Designing an antibody Fv against a Streptomyces DUF3085 protein

The target is a DUF3085 domain-containing protein from Streptomyces, possibly just one domain of it.

Target sequence: MTQNTGESYQLPDDSHLAQVLDRAEAPNAKADDVARIMCLLLAAEVRDILTGHEYPAPFDATGLELLCTAEGAVRTSGAYWTGDGTRREFEEAGAEYHLDAWACELDDTNRDTWSLLCELLSDDGATVRYRLDLTRAATL

Starting Fv: VH: QVQLKQSGPGLVQPSQSLSITCTVSGFSLKYYIFHWVRQSPGKGLEWLGVIAGDGNTEYNTPFTSRLSINKDNSKSQVFFKMNSLQSNDTAIYYCAREGPGIRRGLEYWGQGTLVTVSA VL: DILLTQSPVILSVSPGERVSFSCRASQSIGAYLHWYQQRTNGSPRLLIKYVNELQSGIPSRFSGSGSGTDFTLSINSVESEDIADYYCQQTKSLPTTFGAGTKLELK

This is the structural model for those sequences.
Amino acid sequence: MTQNTGESYQLPDDSHLAQVLDRAEAPNAKADDVARIMCLLLAAEVRDILTGHEYPAPFDATGLELLCTAEGAVRTSGAYWTGDGTRREFEEAGAEYHLDAWACELDDTNRDTWSLLCELLSDDGATVRYRLDLTRAATL
Amino acid sequence: QVQLKQSGPGLVQPSQSLSITCTVSGFSLKYYIFHWVRQSPGKGLEWLGVIAGDGNTEYNTPFTSRLSINKDNSKSQVFFKMNSLQSNDTAIYYCAREGPGIRRGLEYWGQGTLVTVSA
Amino acid sequence: DILLTQSPVILSVSPGERVSFSCRASQSIGAYLHWYQQRTNGSPRLLIKYVNELQSGIPSRFSGSGSGTDFTLSINSVESEDIADYYCQQTKSLPTTFGAGTKLELK
Repeated sequence: MTQNTGESYQLPDDSHLAQVLDRAEAPNAKADDVARIMCLLLAAEVRDILTGHEYPAPFDATGLELLCTAEGAVRTSGAYWTGDGTRREFEEAGAEYHLDAWACELDDTNRDTWSLLCELLSDDGATVRYRLDLTRAATL
Repeated sequence: QVQLKQSGPGLVQPSQSLSITCTVSGFSLKYYIFHWVRQSPGKGLEWLGVIAGDGNTEYNTPFTSRLSINKDNSKSQVFFKMNSLQSNDTAIYYCAREGPGIRRGLEYWGQGTLVTVSA
Repeated sequence: DILLTQSPVILSVSPGERVSFSCRASQSIGAYLHWYQQRTNGSPRLLIKYVNELQSGIPSRFSGSGSGTDFTLSINSVESEDIADYYCQQTKSLPTTFGAGTKLELK
């Protein structure tokens, strides 16, 4: 696919996204497949938020901040990075709870898979901060 | 298939508490986001709050001091509790589920629970 | 809070006519606009997601259009089963809000 001016990354269409979620919900879904699917859905949600569900519209995002507790629970912080490295926060109230619906399926059982898509930013003993690479997440 | 079935009282005395249970079937609770919405002649459809797949809640500002939403994934139940009811809380109360994935919009609704707060 | 203003309050039409329902948002909501039908004694029923995505089982005579702040639900040939109240909802931000509704009735 040639570069799409104004979009940071390409995503499958909505029917494909629904299909991959069905795989994650399957009783026999593998933990690594769940992690890959959730990272893809996180990238899809970021685009959805930034474009207002208007997918031809341009958006600029390359990284999503993930917070991991000492117990291995993962959530989003509400922050993301643009292509020039600027850290921003989502403007709309409640953006985090849709993102956290996917992030909460990332845990210690699938850490080897999702952490390979991330850059470790900091570890203060109580919270580990990661930057998820949205471009790589979108290609899964 | 997907069903949201509500239970709870129909007649409530002033200042008492309201409890409604939304029992779901046809899907796993943990992947879905649930909302509570009420409908009254004076205010129409009014959003009350939401519980996400991870159990986090957000409540509409007027209700934050008296509303509690919880769930039990193992029982496939979402719980609504509102304290200190007054006559203007008379309404039909609904549980509703968002679509799957990144989709929004309330795809499935319970049958509604009519709550009347006696004068 | 984002206010949704629906107009008119009541639409009275004859069977077979085309009808349109208006929903206007107090600020831009992108495509986060959904339409519901509610028949007497029924729960709301999702008709259209994201401005124009017709839900499964909804007749093709229903359609939606608009963007930003101005949105329209249309029925290209009204049938008697379409007698109901119609609501729009925005899901761009919390609190999610609904319009006051438009009642469709037959002459």

The site is largely helical and acidic, with target D14, E25, E45, D48 and E105 lying among L21, M38, Y97, H98 and A101. Target loops add G52, H53 and E92. Binder residues are marked VH or VL and numbered sequentially along each chain. All structures and outcomes here are computed, with none measured in an experiment.

Step 1 is VH P100L/R104M. Carrying these changes, the binder is predicted to attach far less firmly. In CDR-H3, VH P100 grazes target L21, while VH R104 forms a salt bridge with target E45 and rests against H98. The variant has no reliable pose. Losing the charge or the proline's rigidity could be responsible.

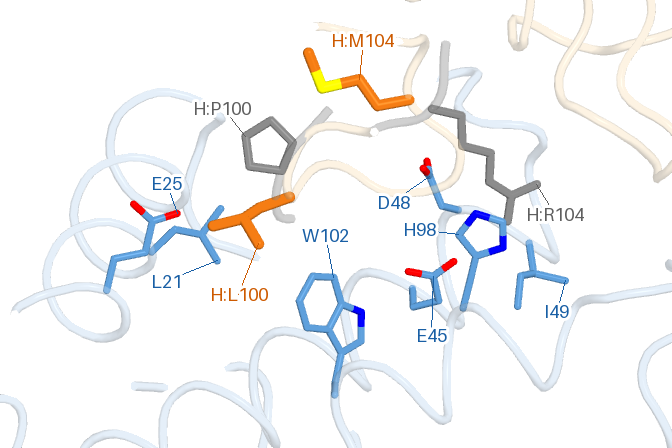
VH P100L/R104M near target L21, E45 and H98, with old side chains gray, new ones orange and target residues blue. Only one of the repeated predictions is pictured each time, with dashes for its possible hydrogen bonds; the discussion ignores those that don't recur across predictions.

Step 2 is VL Y50L. Against the target, this form is predicted to perform far worse than the running best, still the starting design. The CDR-L2 tyrosine lies against target H53, and with leucine no dependable pose emerges. A purely aliphatic side chain may suit this polar ring poorly.

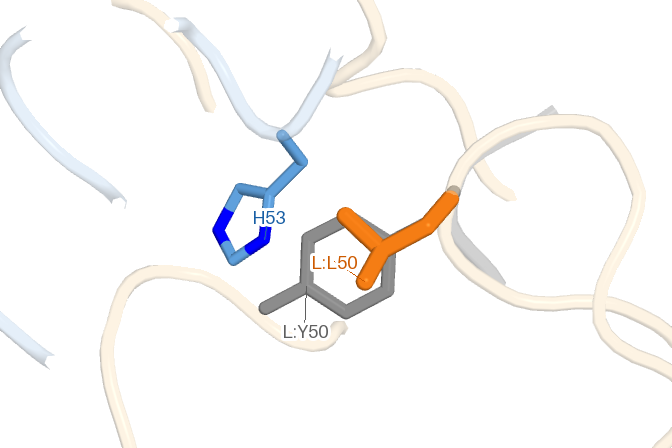
VL Y50L beside target H53.

Step 3 is VH A52G with VL Y50R. If these changes were made, predicted binding would be severely compromised. VH A52, in CDR-H2, only brushes target Y97, and VL Y50 again gives up its ring beside target H53. With no trustworthy pose, we cannot separate a looser backbone from an ill-suited arginine.

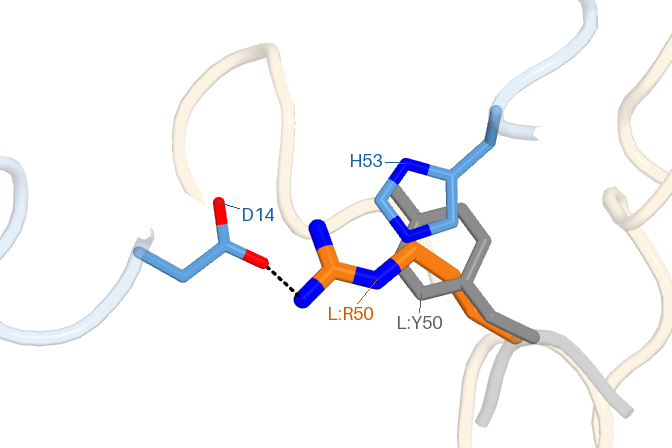
VL Y50R with target D14 and H53.

Step 4 is VH Y31N. Its predicted affinity is greatly diminished versus the running best. This CDR-H1 tyrosine spans target E25, M38 and E105, whereas the asparagine variant finds no convincing pose. A small amide probably cannot replace the ring's broad nonpolar face.

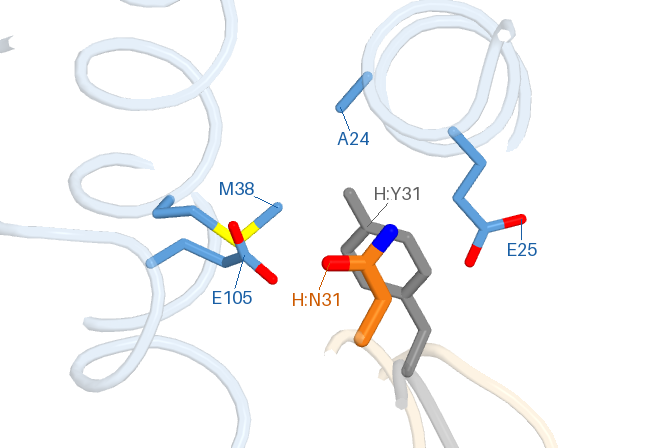
VH Y31N among target A24, E25, M38 and E105.

Step 5 is VH K30R. On this prediction, the change makes binding stronger. The CDR-H1 lysine forms a salt bridge with target E105; arginine keeps it and also packs against that residue. The broader guanidinium group plausibly explains the gain, which comes although VH E98 loses its hydrogen bond to target Y97. This becomes the running best.

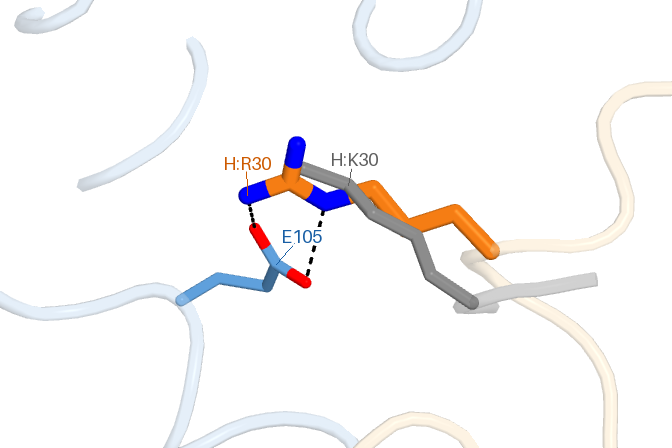
VH K30R beside target E105.

Step 6 is VH R104I with VL Y50L. Carrying both, the binder is expected to attach much less firmly. Aliphatic side chains replace the arginine at target E45 and H98 and the tyrosine at target H53, leaving no credible pose. VL Y50L was damaging alone, so we learn little about the isoleucine.

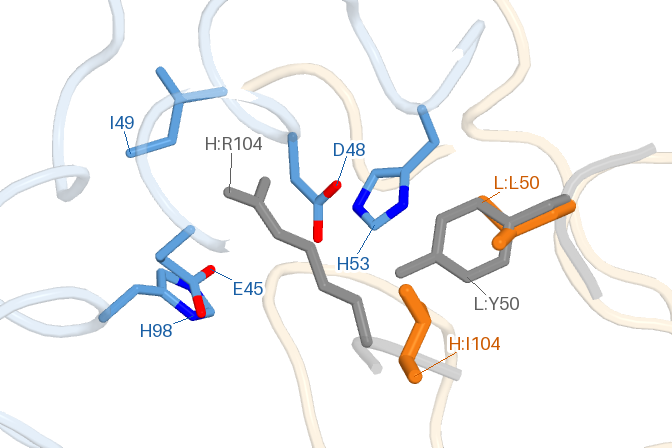
VH R104I and VL Y50L near target E45, H53 and H98.

Step 7 is VH V50L/I102H. This form is predicted to perform worse than the running best. At VH 50, in CDR-H2, leucine meets target Y97 just as valine does. In CDR-H3, VH I102 lies across target A44, E45 and D48; histidine instead makes a backbone hydrogen bond with E45 and leans on D48 and I49. VL A31 also loses a backbone hydrogen bond to target E54. The ring may fit awkwardly here, though neither change is isolated.

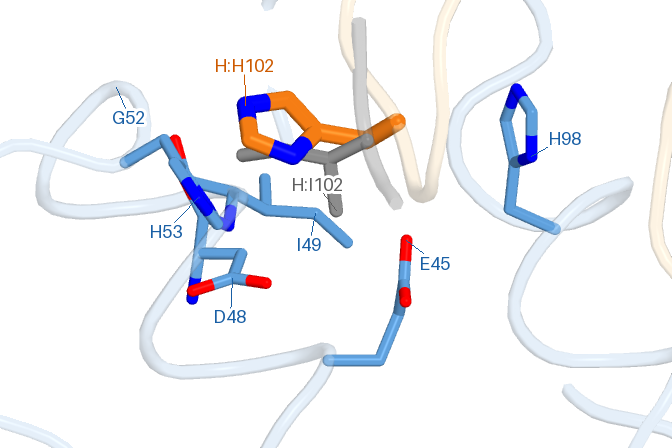
VH I102H near target E45, D48 and I49, with the old binder laid onto the new pose.

Step 8 is VH D54S/I102V. If these changes were made, binding would probably be compromised. Serine in CDR-H2 keeps the contact with target C104 and removes a negative charge near target D100. The shorter valine retains target A44 and D48 but no longer reaches E45. That lost packing may outweigh both the relief of repulsion and a new hydrogen bond from VH R104 to target H98.

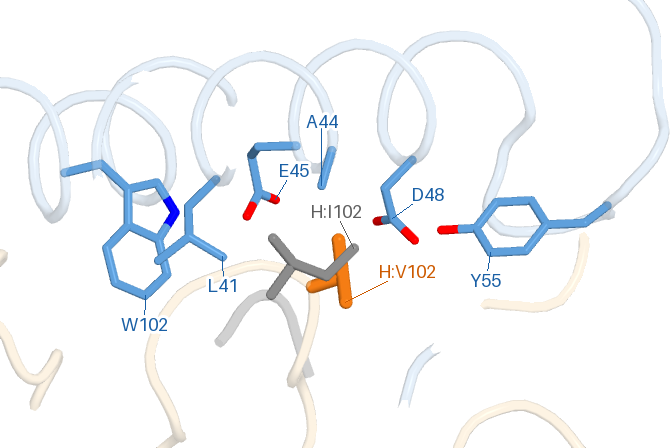
VH I102V with target A44, E45 and D48.

Step 9 is VH R30K/G53Q/N56D/P100S. Predicted affinity is about the same as for the running best, which stays in place. Lysine loses the salt bridge to target E105, while glutamine in CDR-H2 adds packing on target A101. VH 56 and VH 100 remain marginal, near target R75 and L21 respectively. CDR-H1 also loses contacts with target L21, A24 and E25, so gains and losses may be cancelling.

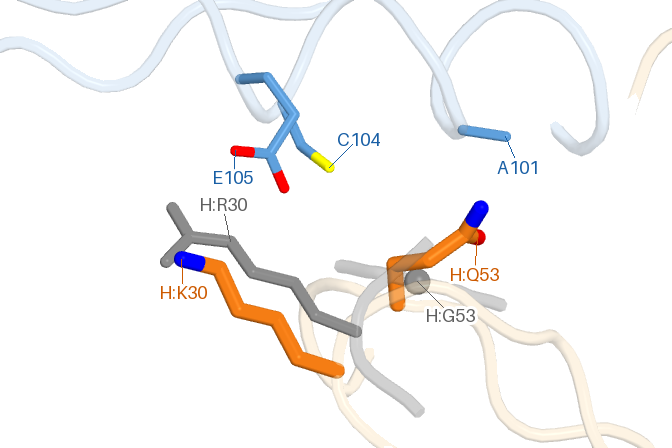
VH R30K/G53Q with target A101, C104 and E105.

Step 10 is VH Y31F/G53T. On this prediction, the pair strengthens binding. Phenylalanine gives up the tyrosine's hydrogen bond to the backbone of target A24 and its touch on L21, but still covers A24, E25, M38 and E105. The ring, then, seems to matter more than the hydroxyl. Where glycine only skims target C104, threonine packs against A101 and hydrogen bonds to its backbone. VH E98 also regains its bond to target Y97. The two changes share the credit and join the running best.

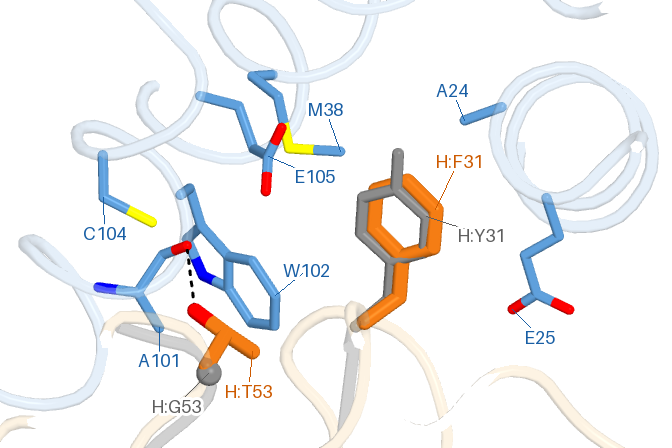
VH Y31F/G53T with target E25, M38, A101 and E105.

Step 11 is VH I102T with VL T96L. Carrying these, the binder is predicted to attach less firmly. Threonine trades isoleucine's packing on target L41, A44, E45 and D48 for a hydrogen bond to E45 and contact with W102. VL A31 loses its backbone bond to target E54. VL 96, in CDR-L3, has no lasting target contact in either form, though an indirect effect remains possible.

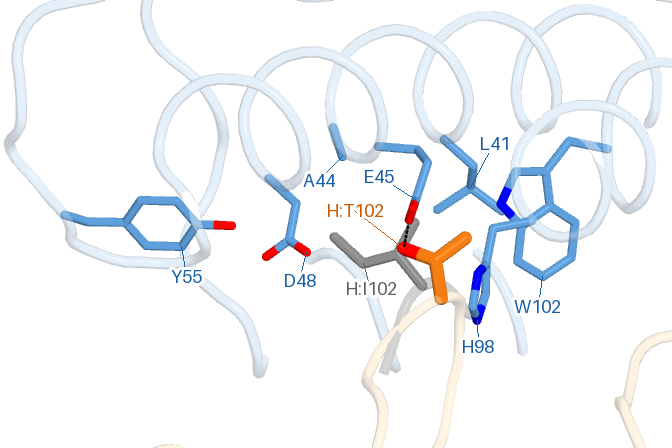
VH I102T among target L41, A44, E45, D48 and W102.

Step 12 is VH E58H/I102T/R103Q with VL Y50E. This form is predicted to perform better than the running best, and replaces it. VH E58 and R103 have no steady partners by now, whereas the new histidine meets target Y97 and the glutamine meets target D14. VH T102 this time keeps the packing on target A44, E45 and D48 and hydrogen bonds to D14, so its fit appears to depend on its neighbours.

VL E50 preserves the contact with target H53. Glutamate, like tyrosine, offers a side-chain oxygen, which might suit histidine better than leucine or arginine does. The gain comes despite losing the VH R104 salt bridge to target E45 and the VL A31 bond to target E54, and no single change can claim it.

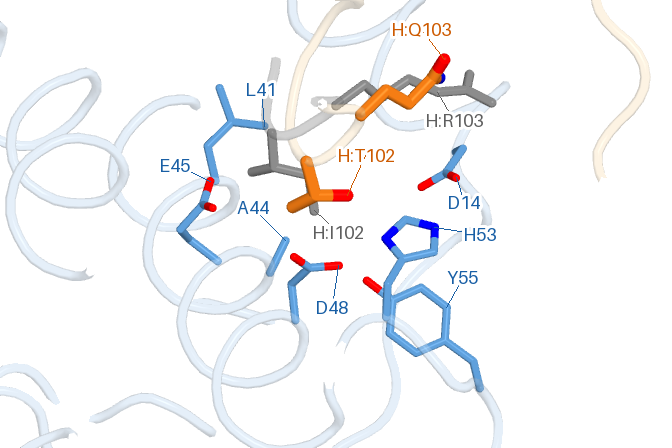
VH I102T/R103Q with target D14, A44, E45 and D48.

Step 13 is VH F31H/Y32L/G101S with VL G30Q. If these changes were made, predicted binding would be badly compromised. Histidine hydrogen bonds to target E25 and E105 but abandons L21, A24 and M38. Leucine loses the VH Y32 contact with target E25, and VH T53 loses its bond to target A101. VH 101 stays peripheral, while glutamine in CDR-L1 adds contact with target G52. As in step 4, polar groups seem a poor exchange for nonpolar coverage at VH 31, though the other changes may contribute.

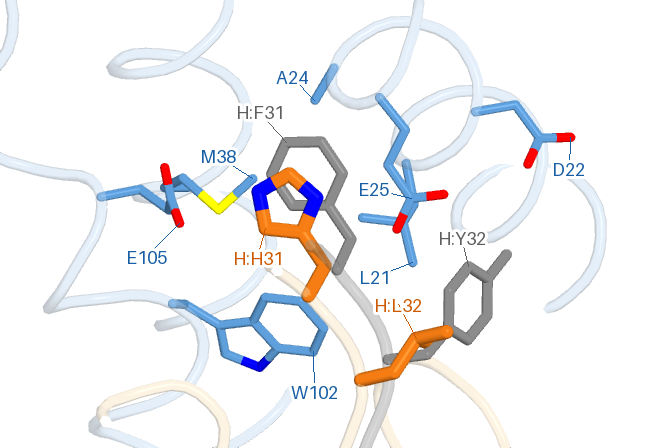
VH F31H/Y32L with target L21, A24, E25, M38 and E105.

Step 14 is VL K92N. Predicted affinity is essentially retained from the running best, and the change is not kept. The CDR-L3 lysine forms a salt bridge with target E92, while asparagine merely grazes A93. That bridge apparently contributes little, perhaps because water competes for both charges.

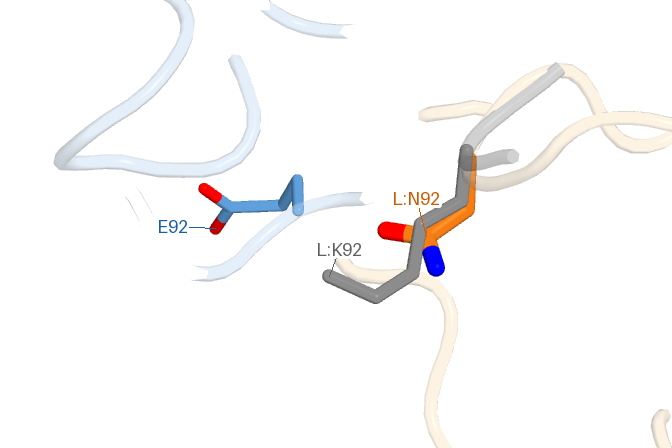
VL K92N beside target E92.

Step 15 is VH R104S. On this prediction, binding becomes far weaker. Arginine, already without its salt bridge, still packs against target H98, and serine makes no steady contact. VL Y32 loses its packing and side-chain hydrogen bond with target D48, and the hydrogen bonding to target H53 shifts from VL E53 to VH T102 and VL E50. The arginine may therefore brace the surrounding interface.

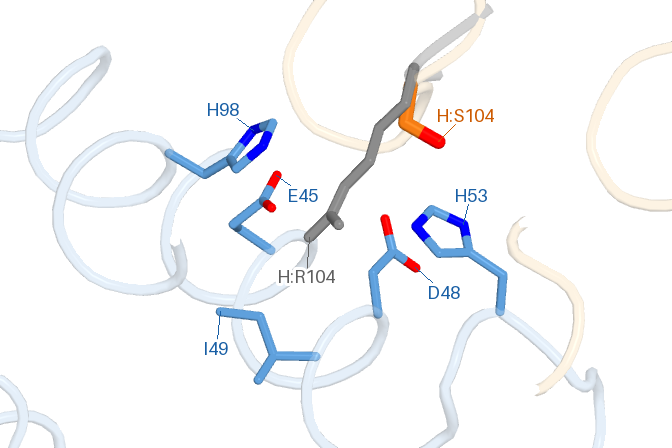
VH R104S near target E45, D48, H53 and H98.

The best design overall comes from step 12 and carries VH K30R/Y31F/G53T/E58H/I102T/R103Q with VL Y50E. It is predicted to bind far better than the start, with a confidently modelled interface.

Final Fv: VH: QVQLKQSGPGLVQPSQSLSITCTVSGFSLRFYIFHWVRQSPGKGLEWLGVIATDGNTHYNTPFTSRLSINKDNSKSQVFFKMNSLQSNDTAIYYCAREGPGTQRGLEYWGQGTLVTVSA VL: DILLTQSPVILSVSPGERVSFSCRASQSIGAYLHWYQQRTNGSPRLLIKEVNELQSGIPSRFSGSGSGTDFTLSINSVESEDIADYYCQQTKSLPTTFGAGTKLELK

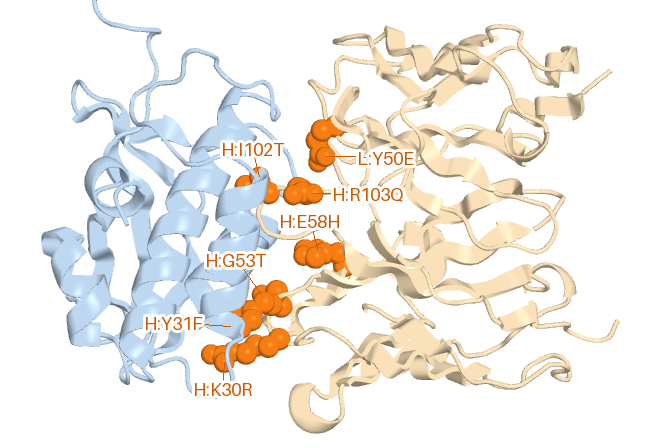
The final complex, with the target pale blue, the binder pale orange and side chains that differ from the start as orange spheres.

For this target, the predictions favor arginine at VH 30 against target E105, a hydrophobic aromatic ring at VH 31 across target L21, A24 and M38, and arginine at VH 104 beside target H98. With support only from combined changes, they also favor threonine at VH 53 against target A101, histidine at VH 58 against target Y97, glutamine at VH 103 against target D14, and isoleucine or, in the right setting, threonine at VH 102 along target A44, E45 and D48. Target H53 accepts tyrosine or glutamate at VL 50, and VL Y32 holds target D48.

The predictions argue against small polar residues at VH 31 or VH 104 and against leucine at VL 50. Acidic as the site is, a salt bridge can be dispensable, as at VL 92, and new hydrogen bonds do not reliably repay lost packing.